# Fitting a minibinder to a KTSC domain-containing protein

This site on a KTSC domain-containing protein from Gammaproteobacteria mixes aromatic and aliphatic side chains with positively charged arginine and lysine. A binder has to cover the nonpolar surface while leaving those charges paired or open to water. The starting design, a 79-residue minibinder, approaches with its third and fourth helices.

Target sequence: MTKYRNLNGNSSVAGYEITPYHIDIVFNDNSLYRYDYGVTGQSHVETMKSLALRGWGLCSYIQRFVKKKYAAKSKYLSI

Starting binder: QSPAEELLSKLERTTSPKDIRAFYKILPKYKKRVRGANVAEAGKILDEFADKKLSKFSEDTAAHFFLAMSLVAEDMLSQ

Co-folded model of the target and the binder:
Amino acid sequence: MTKYRNLNGNSSVAGYEITPYHIDIVFNDNSLYRYDYGVTGQSHVETMKSLALRGWGLCSYIQRFVKKKYAAKSKYLSI
Amino acid sequence: QSPAEELLSKLERTTSPKDIRAFYKILPKYKKRVRGANVAEAGKILDEFADKKLSKFSEDTAAHFFLAMSLVAEDMLSQ
Repeated sequence: MTKYRNLNGNSSVAGYEITPYHIDIVFNDNSLYRYDYGVTGQSHVETMKSLALRGWGLCSYIQRFVKKKYAAKSKYLSI
Repeated sequence: QSPAEELLSKLERTTSPKDIRAFYKILPKYKKRVRGANVAEAGKILDEFADKKLSKFSEDTAAHFFLAMSLVAEDMLSQ
């Protein structure tokens, strides 16, 4: 799990993991969401990868454009 | 060519003429607000524009424009 840089200082995103076909997001409450090409859509997933790597805008994007479009939700148990 | 310029060029080819014209009226106003801002301020301005200026577009179009605005801001902040 890669730590999100949080360059604007107030994001609820703690970390992310990028694979060719999905991105996993861990929030500060230890919730884990998977966004993939099938459910979320390739354009959204690639945008989220770009924002994650750049370190800002990711949480705002999720809340506005993919809020309910996750493929899976679970608890992140690794610290 | 910067990631912002590359995305804008793609959007000009793939977005309806009505929507791209509307976006190009918004983008200069956003750039004026971001001039001289730090990354935290640029993030707040991006959120404001997403809520007030991008809501009239379809969800997919607004998401593309959101990414374009974030990349434009990043280019400006890296100067």

All structures and binding changes here are computed rather than measured, and reflect how a structure prediction model rates each variant's interface. Every substitution is in the binder, and each step builds on the running best.

## Step 1: alanine 62 to leucine, glutamate 74 to tyrosine

Predicted affinity decreases sharply, and the starting design is retained. Tyrosine cannot reproduce the salt bridge from Glu74 to target Arg54, and leucine adds bulk where Ala62 meets target Phe65. Either could contribute, but the variant has no reliable modelled placement to inspect.

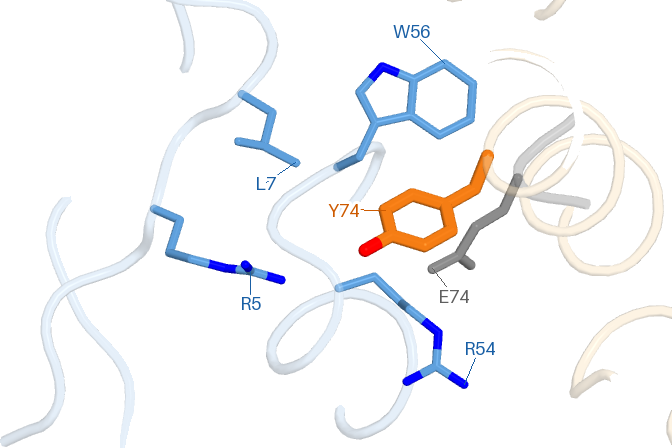
Glutamate 74 to tyrosine near target Arg5, Leu7, Arg54 and Trp56, with the old side chain gray, the new one orange and target residues blue. In every panel, a dashed line is a polar contact in that particular model; a bond that most other predictions lack is treated as absent in the text.

## Step 2: aspartate 51 to serine

This substitution is predicted to impair binding and is dropped. On helix 3, Asp51 forms a salt bridge with target Arg64, which the neutral serine only grazes. Lost charge pairing is the likely cost, although binder Val39 and Ser70 also lose their packing against target Trp56.

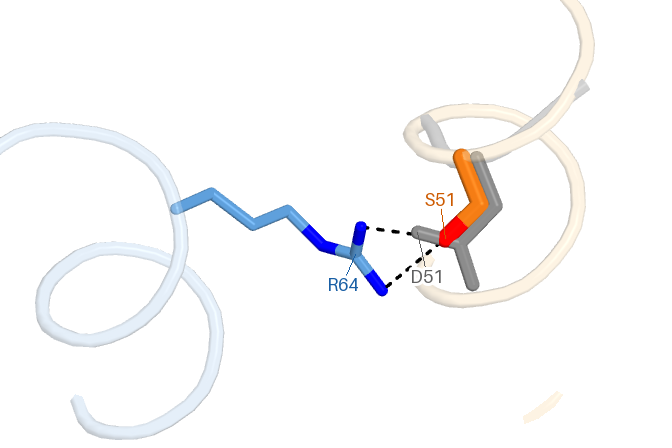
Aspartate 51 to serine beside target Arg64.

## Step 3: glutamate 59 to serine

The variant is predicted to bind more tightly and becomes the running best. On helix 4, Glu59 lies against target Phe65 and pairs with target Lys69, whereas serine just brushes Phe65. These losses do not explain the gain, which may come from new packing between binder Leu46 and target Trp56.

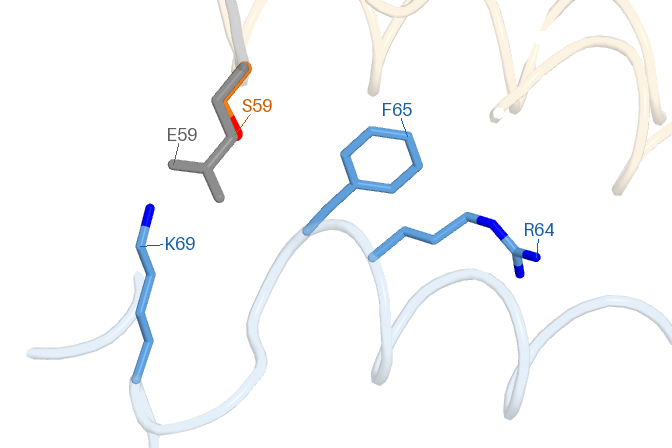
Glutamate 59 to serine with target Arg64, Phe65 and Lys69.

## Step 4: alanine 50 to proline, histidine 64 to isoleucine

The pair is strongly disfavored by the calculation and is discarded. Ala50 lightly touches target Arg64, and proline there may disrupt helix 3. Isoleucine cannot keep the side-chain hydrogen bond from binder His64 to target Ser43. With no dependable model of the complex, both explanations remain tentative.

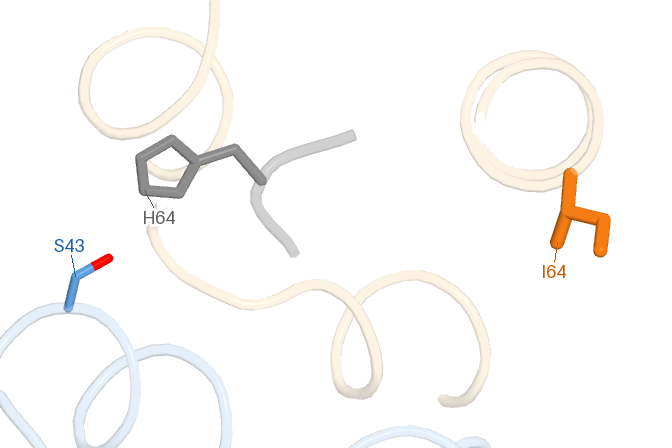
Histidine 64 to isoleucine near target Ser43, with the variant overlaid on the earlier design's pose.

## Step 5: serine 70 to valine, glutamate 74 to aspartate

Predicted affinity increases greatly, and both helix 4 substitutions are carried forward. Valine gives up serine's hydrogen bond to target Arg54, but stays against target Trp56 and reaches Leu51, nonpolar neighbors that suit it. The shorter aspartate preserves the salt bridge to Arg54 while adding packing and a hydrogen bond with Trp56.

Binder Ala42 and Ala50 also settle against target Trp56 and Arg64, respectively. A closer fit around the tryptophan plausibly explains the gain, though neither substitution is tested alone.

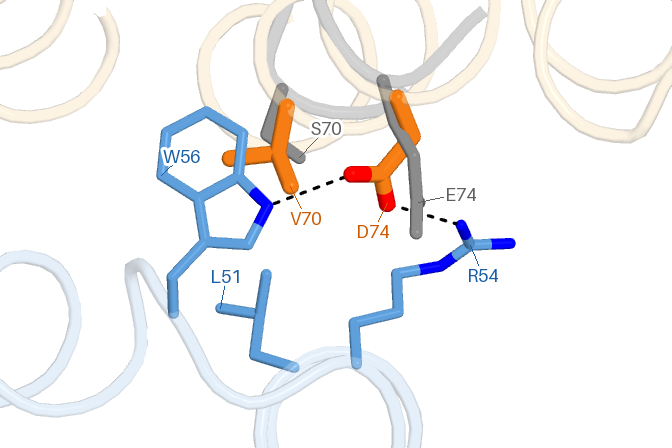
Serine 70 to valine and glutamate 74 to aspartate with target Leu51, Arg54 and Trp56.

## Step 6: leucine 7 to glutamine, leucine 67 to phenylalanine, leucine 77 to methionine

Together these are predicted to improve binding, and all enter the running best. On helix 4, Phe67 keeps leucine's contacts with target Thr47 and Leu51, and its broader ring also covers Ser50. Met77 reaches target Trp56, where leucine had no lasting contact. Binder position 7, on helix 1, stays off the interface.

Elsewhere, target Arg64 gains packing from binder Phe66 and loses it from Asp47. Wider nonpolar coverage may help, but the contributions cannot be separated here.

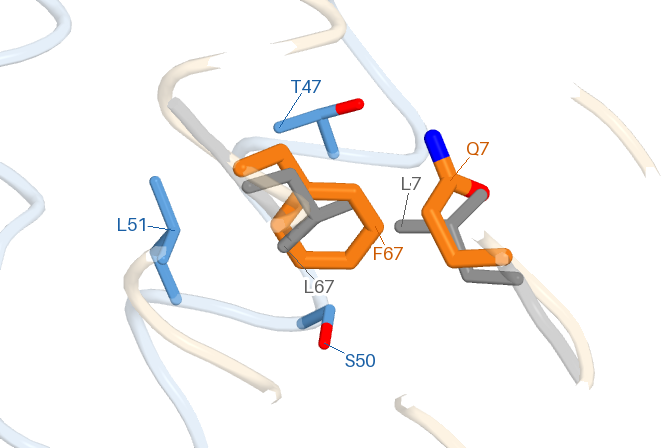
Leucine 67 to phenylalanine and leucine 7 to glutamine, shown with target Thr47, Ser50 and Leu51.

## Step 7: aspartate 60 to serine

Predicted affinity is essentially unchanged, so aspartate stays. This helix 4 residue only skims target His44 and Lys69, and serine makes no persistent contact, suggesting that the charge contributes little.

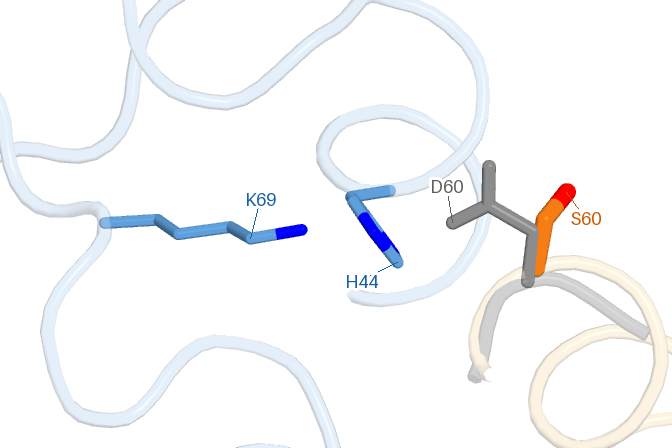
Aspartate 60 to serine near target His44 and Lys69.

## Step 8: tyrosine 30 to phenylalanine, histidine 64 to proline

The calculation is indifferent to this pair, and the running best stands. Binder Tyr30, on helix 2, and His64, on helix 4, have only marginal contact with target Trp56 and Ser43, respectively. Neither replacement engages the target steadily, so those contacts appear dispensable.

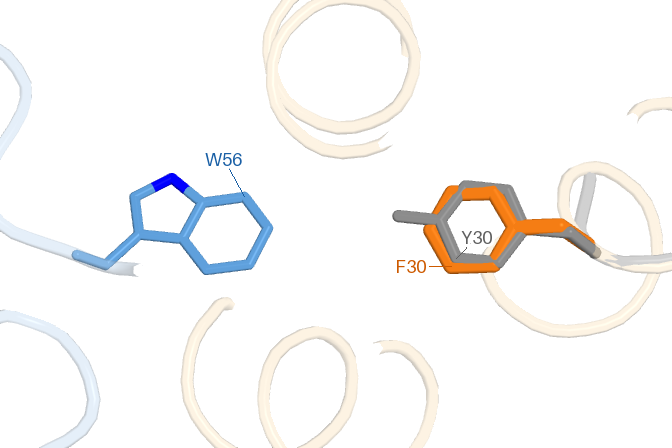
Tyrosine 30 to phenylalanine near target Trp56.

## Step 9: aspartate 51 to glutamate, serine 59 to isoleucine, phenylalanine 67 to leucine

This variant is predicted to bind more weakly and is set aside. Glu51 keeps the salt bridge to target Arg64 and Ile59 rests on target Phe65, but Leu67 no longer covers target Ser50. Packing also lapses between binder Ala40 and target Asn8, and between binder Phe66 and target Arg64. New hydrogen bonds to target His44 and Ser43 apparently do not compensate. The result fits a preference for Phe67 without isolating it.

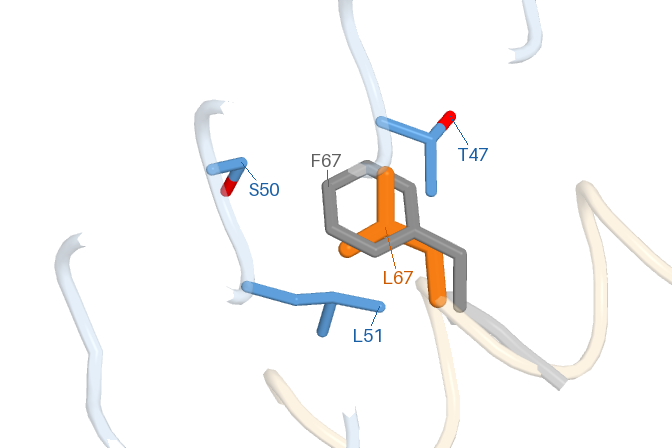
Phenylalanine 67 to leucine with target Thr47, Ser50 and Leu51.

## Step 10: proline 3 to tyrosine

Predicted binding holds about level, and proline remains. Either side chain on helix 1 only grazes target Arg54, so the aromatic ring seems to add no useful surface.

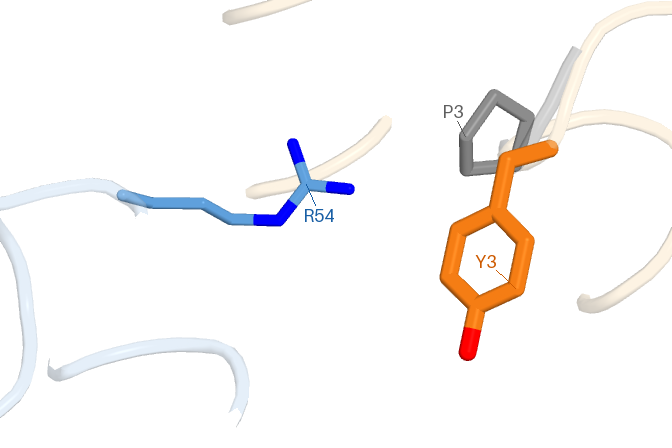
Proline 3 to tyrosine near target Arg54.

## Step 11: alanine 50 to tryptophan

Tryptophan is disfavored by the calculation and is not kept. It retains alanine's contact with target Arg64 and extends to target Phe65, while binder His64 gains a hydrogen bond to target Ser43. The added contacts leave the decline unexplained, though the large ring may fit awkwardly here.

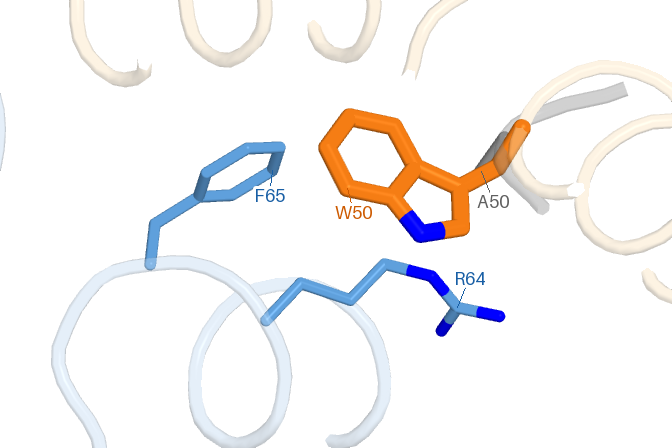
Alanine 50 to tryptophan beside target Arg64 and Phe65.

## Step 12: leucine 71 to isoleucine

The substitution is predicted to be roughly neutral, leaving leucine in place. Both isomers lie against target Arg54 from helix 4, so branching seems unimportant. A hydrogen bond again appears between binder His64 and target Ser43, without evident benefit.

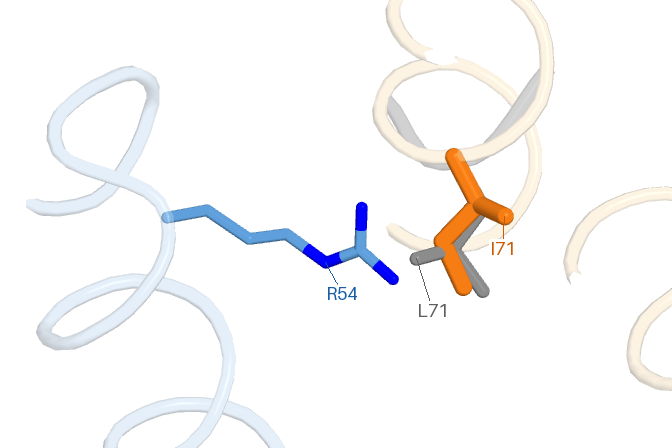
Leucine 71 to isoleucine beside target Arg54.

## Step 13: methionine 77 to serine

Predicted affinity hardly moves, and methionine is retained. Serine gives up the packing against target Trp56, which suggests that this contact is not the main source of the gain in step 6.

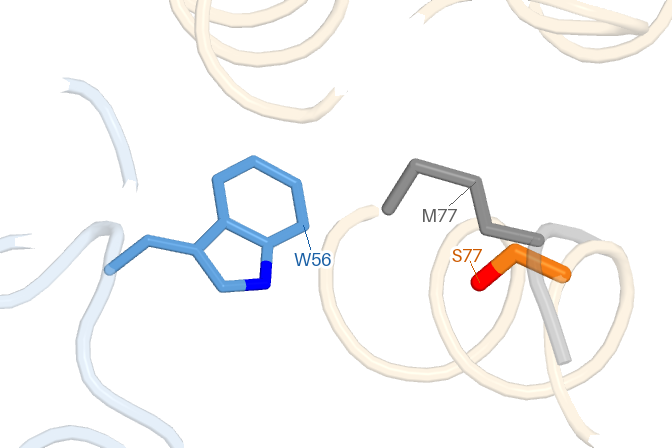
Methionine 77 to serine near target Trp56.

## Step 14: alanine 50 to tyrosine, alanine 62 to leucine, valine 70 to tyrosine

The combination is predicted to impair binding, and none of it is adopted. Tyr50 extends from target Arg64 to Phe65, which Leu62 contacts as alanine did. Tyr70 keeps valine's partners, reaches target Arg54 and hydrogen-bonds to target Trp56, including its backbone.

However, binder Ala40, Leu46 and Phe66 lose their packing against target Asn8, Trp56 and Ser60, respectively. The added bulk may gain local contacts at the expense of the overall fit.

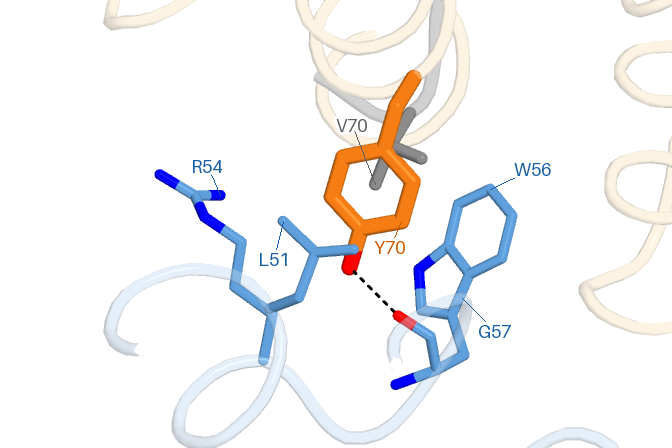
Valine 70 to tyrosine with target Leu51, Arg54, Trp56 and Gly57.

## Step 15: alanine 50 to serine

The calculation shows no clear preference, so alanine stays. Serine sits against target Arg64 much as alanine does. Alongside the tryptophan result, this suggests that small size matters more here than polarity.

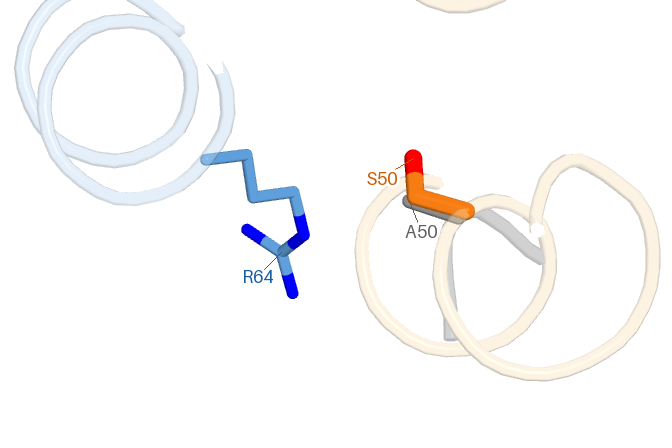
Alanine 50 to serine beside target Arg64.

## Step 16: methionine 77 to isoleucine

Predicted binding is about the same, and the running best is unchanged. Like serine, isoleucine loses steady contact with target Trp56 at no apparent cost.

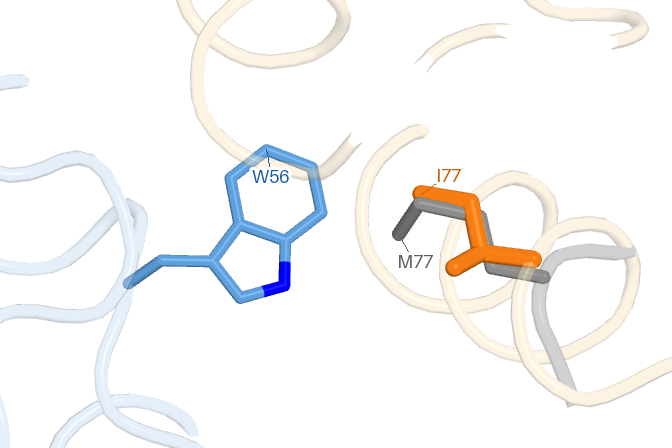
Methionine 77 to isoleucine near target Trp56.

## The resulting design and what the target wants

The overall best is the design from step 6, carrying Gln7, Ser59, Phe67, Val70, Asp74 and Met77. Its interface is modelled with confidence, and it is predicted to bind far more tightly than the start.

Final binder: QSPAEEQLSKLERTTSPKDIRAFYKILPKYKKRVRGANVAEAGKILDEFADKKLSKFSSDTAAHFFFAMVLVADDMMSQ

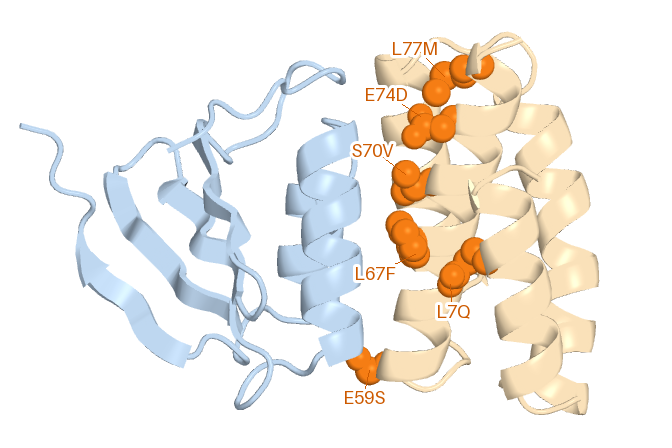
The final complex, with the target pale blue, the binder pale orange and side chains that differ from the start as orange spheres.

The predictions favor a compact nonpolar surround for target Trp56, supplied by binder Val39, Ala42, Leu46, Val70 and Ala73. Acidic side chains meet the arginines: binder Asp74 pairs with target Arg54 while hydrogen-bonding to Trp56, and binder Asp47 and Asp51 pair with target Arg64. Val70 and Asp74 are supported as a pair, and Asp51 by a single substitution.

Aromatic rings cover the target's helical surface, with binder Phe66 against Ser60, Tyr61, Arg64 and Phe65, and binder Phe67 against Thr47, Ser50 and Leu51. Phe66 is never varied, and the evidence for Phe67 comes from combined substitutions.

Elsewhere on the binder, the calculation favors serine over glutamate at 59, a small residue at 50, and either leucine or isoleucine at 71. Positions 3, 30, 60 and 77 tolerate the replacements tried. The predictions argue against removing the charge at 51 or adding bulk at 50 and, less certainly, against proline at 50 or tyrosine at 70 or 74.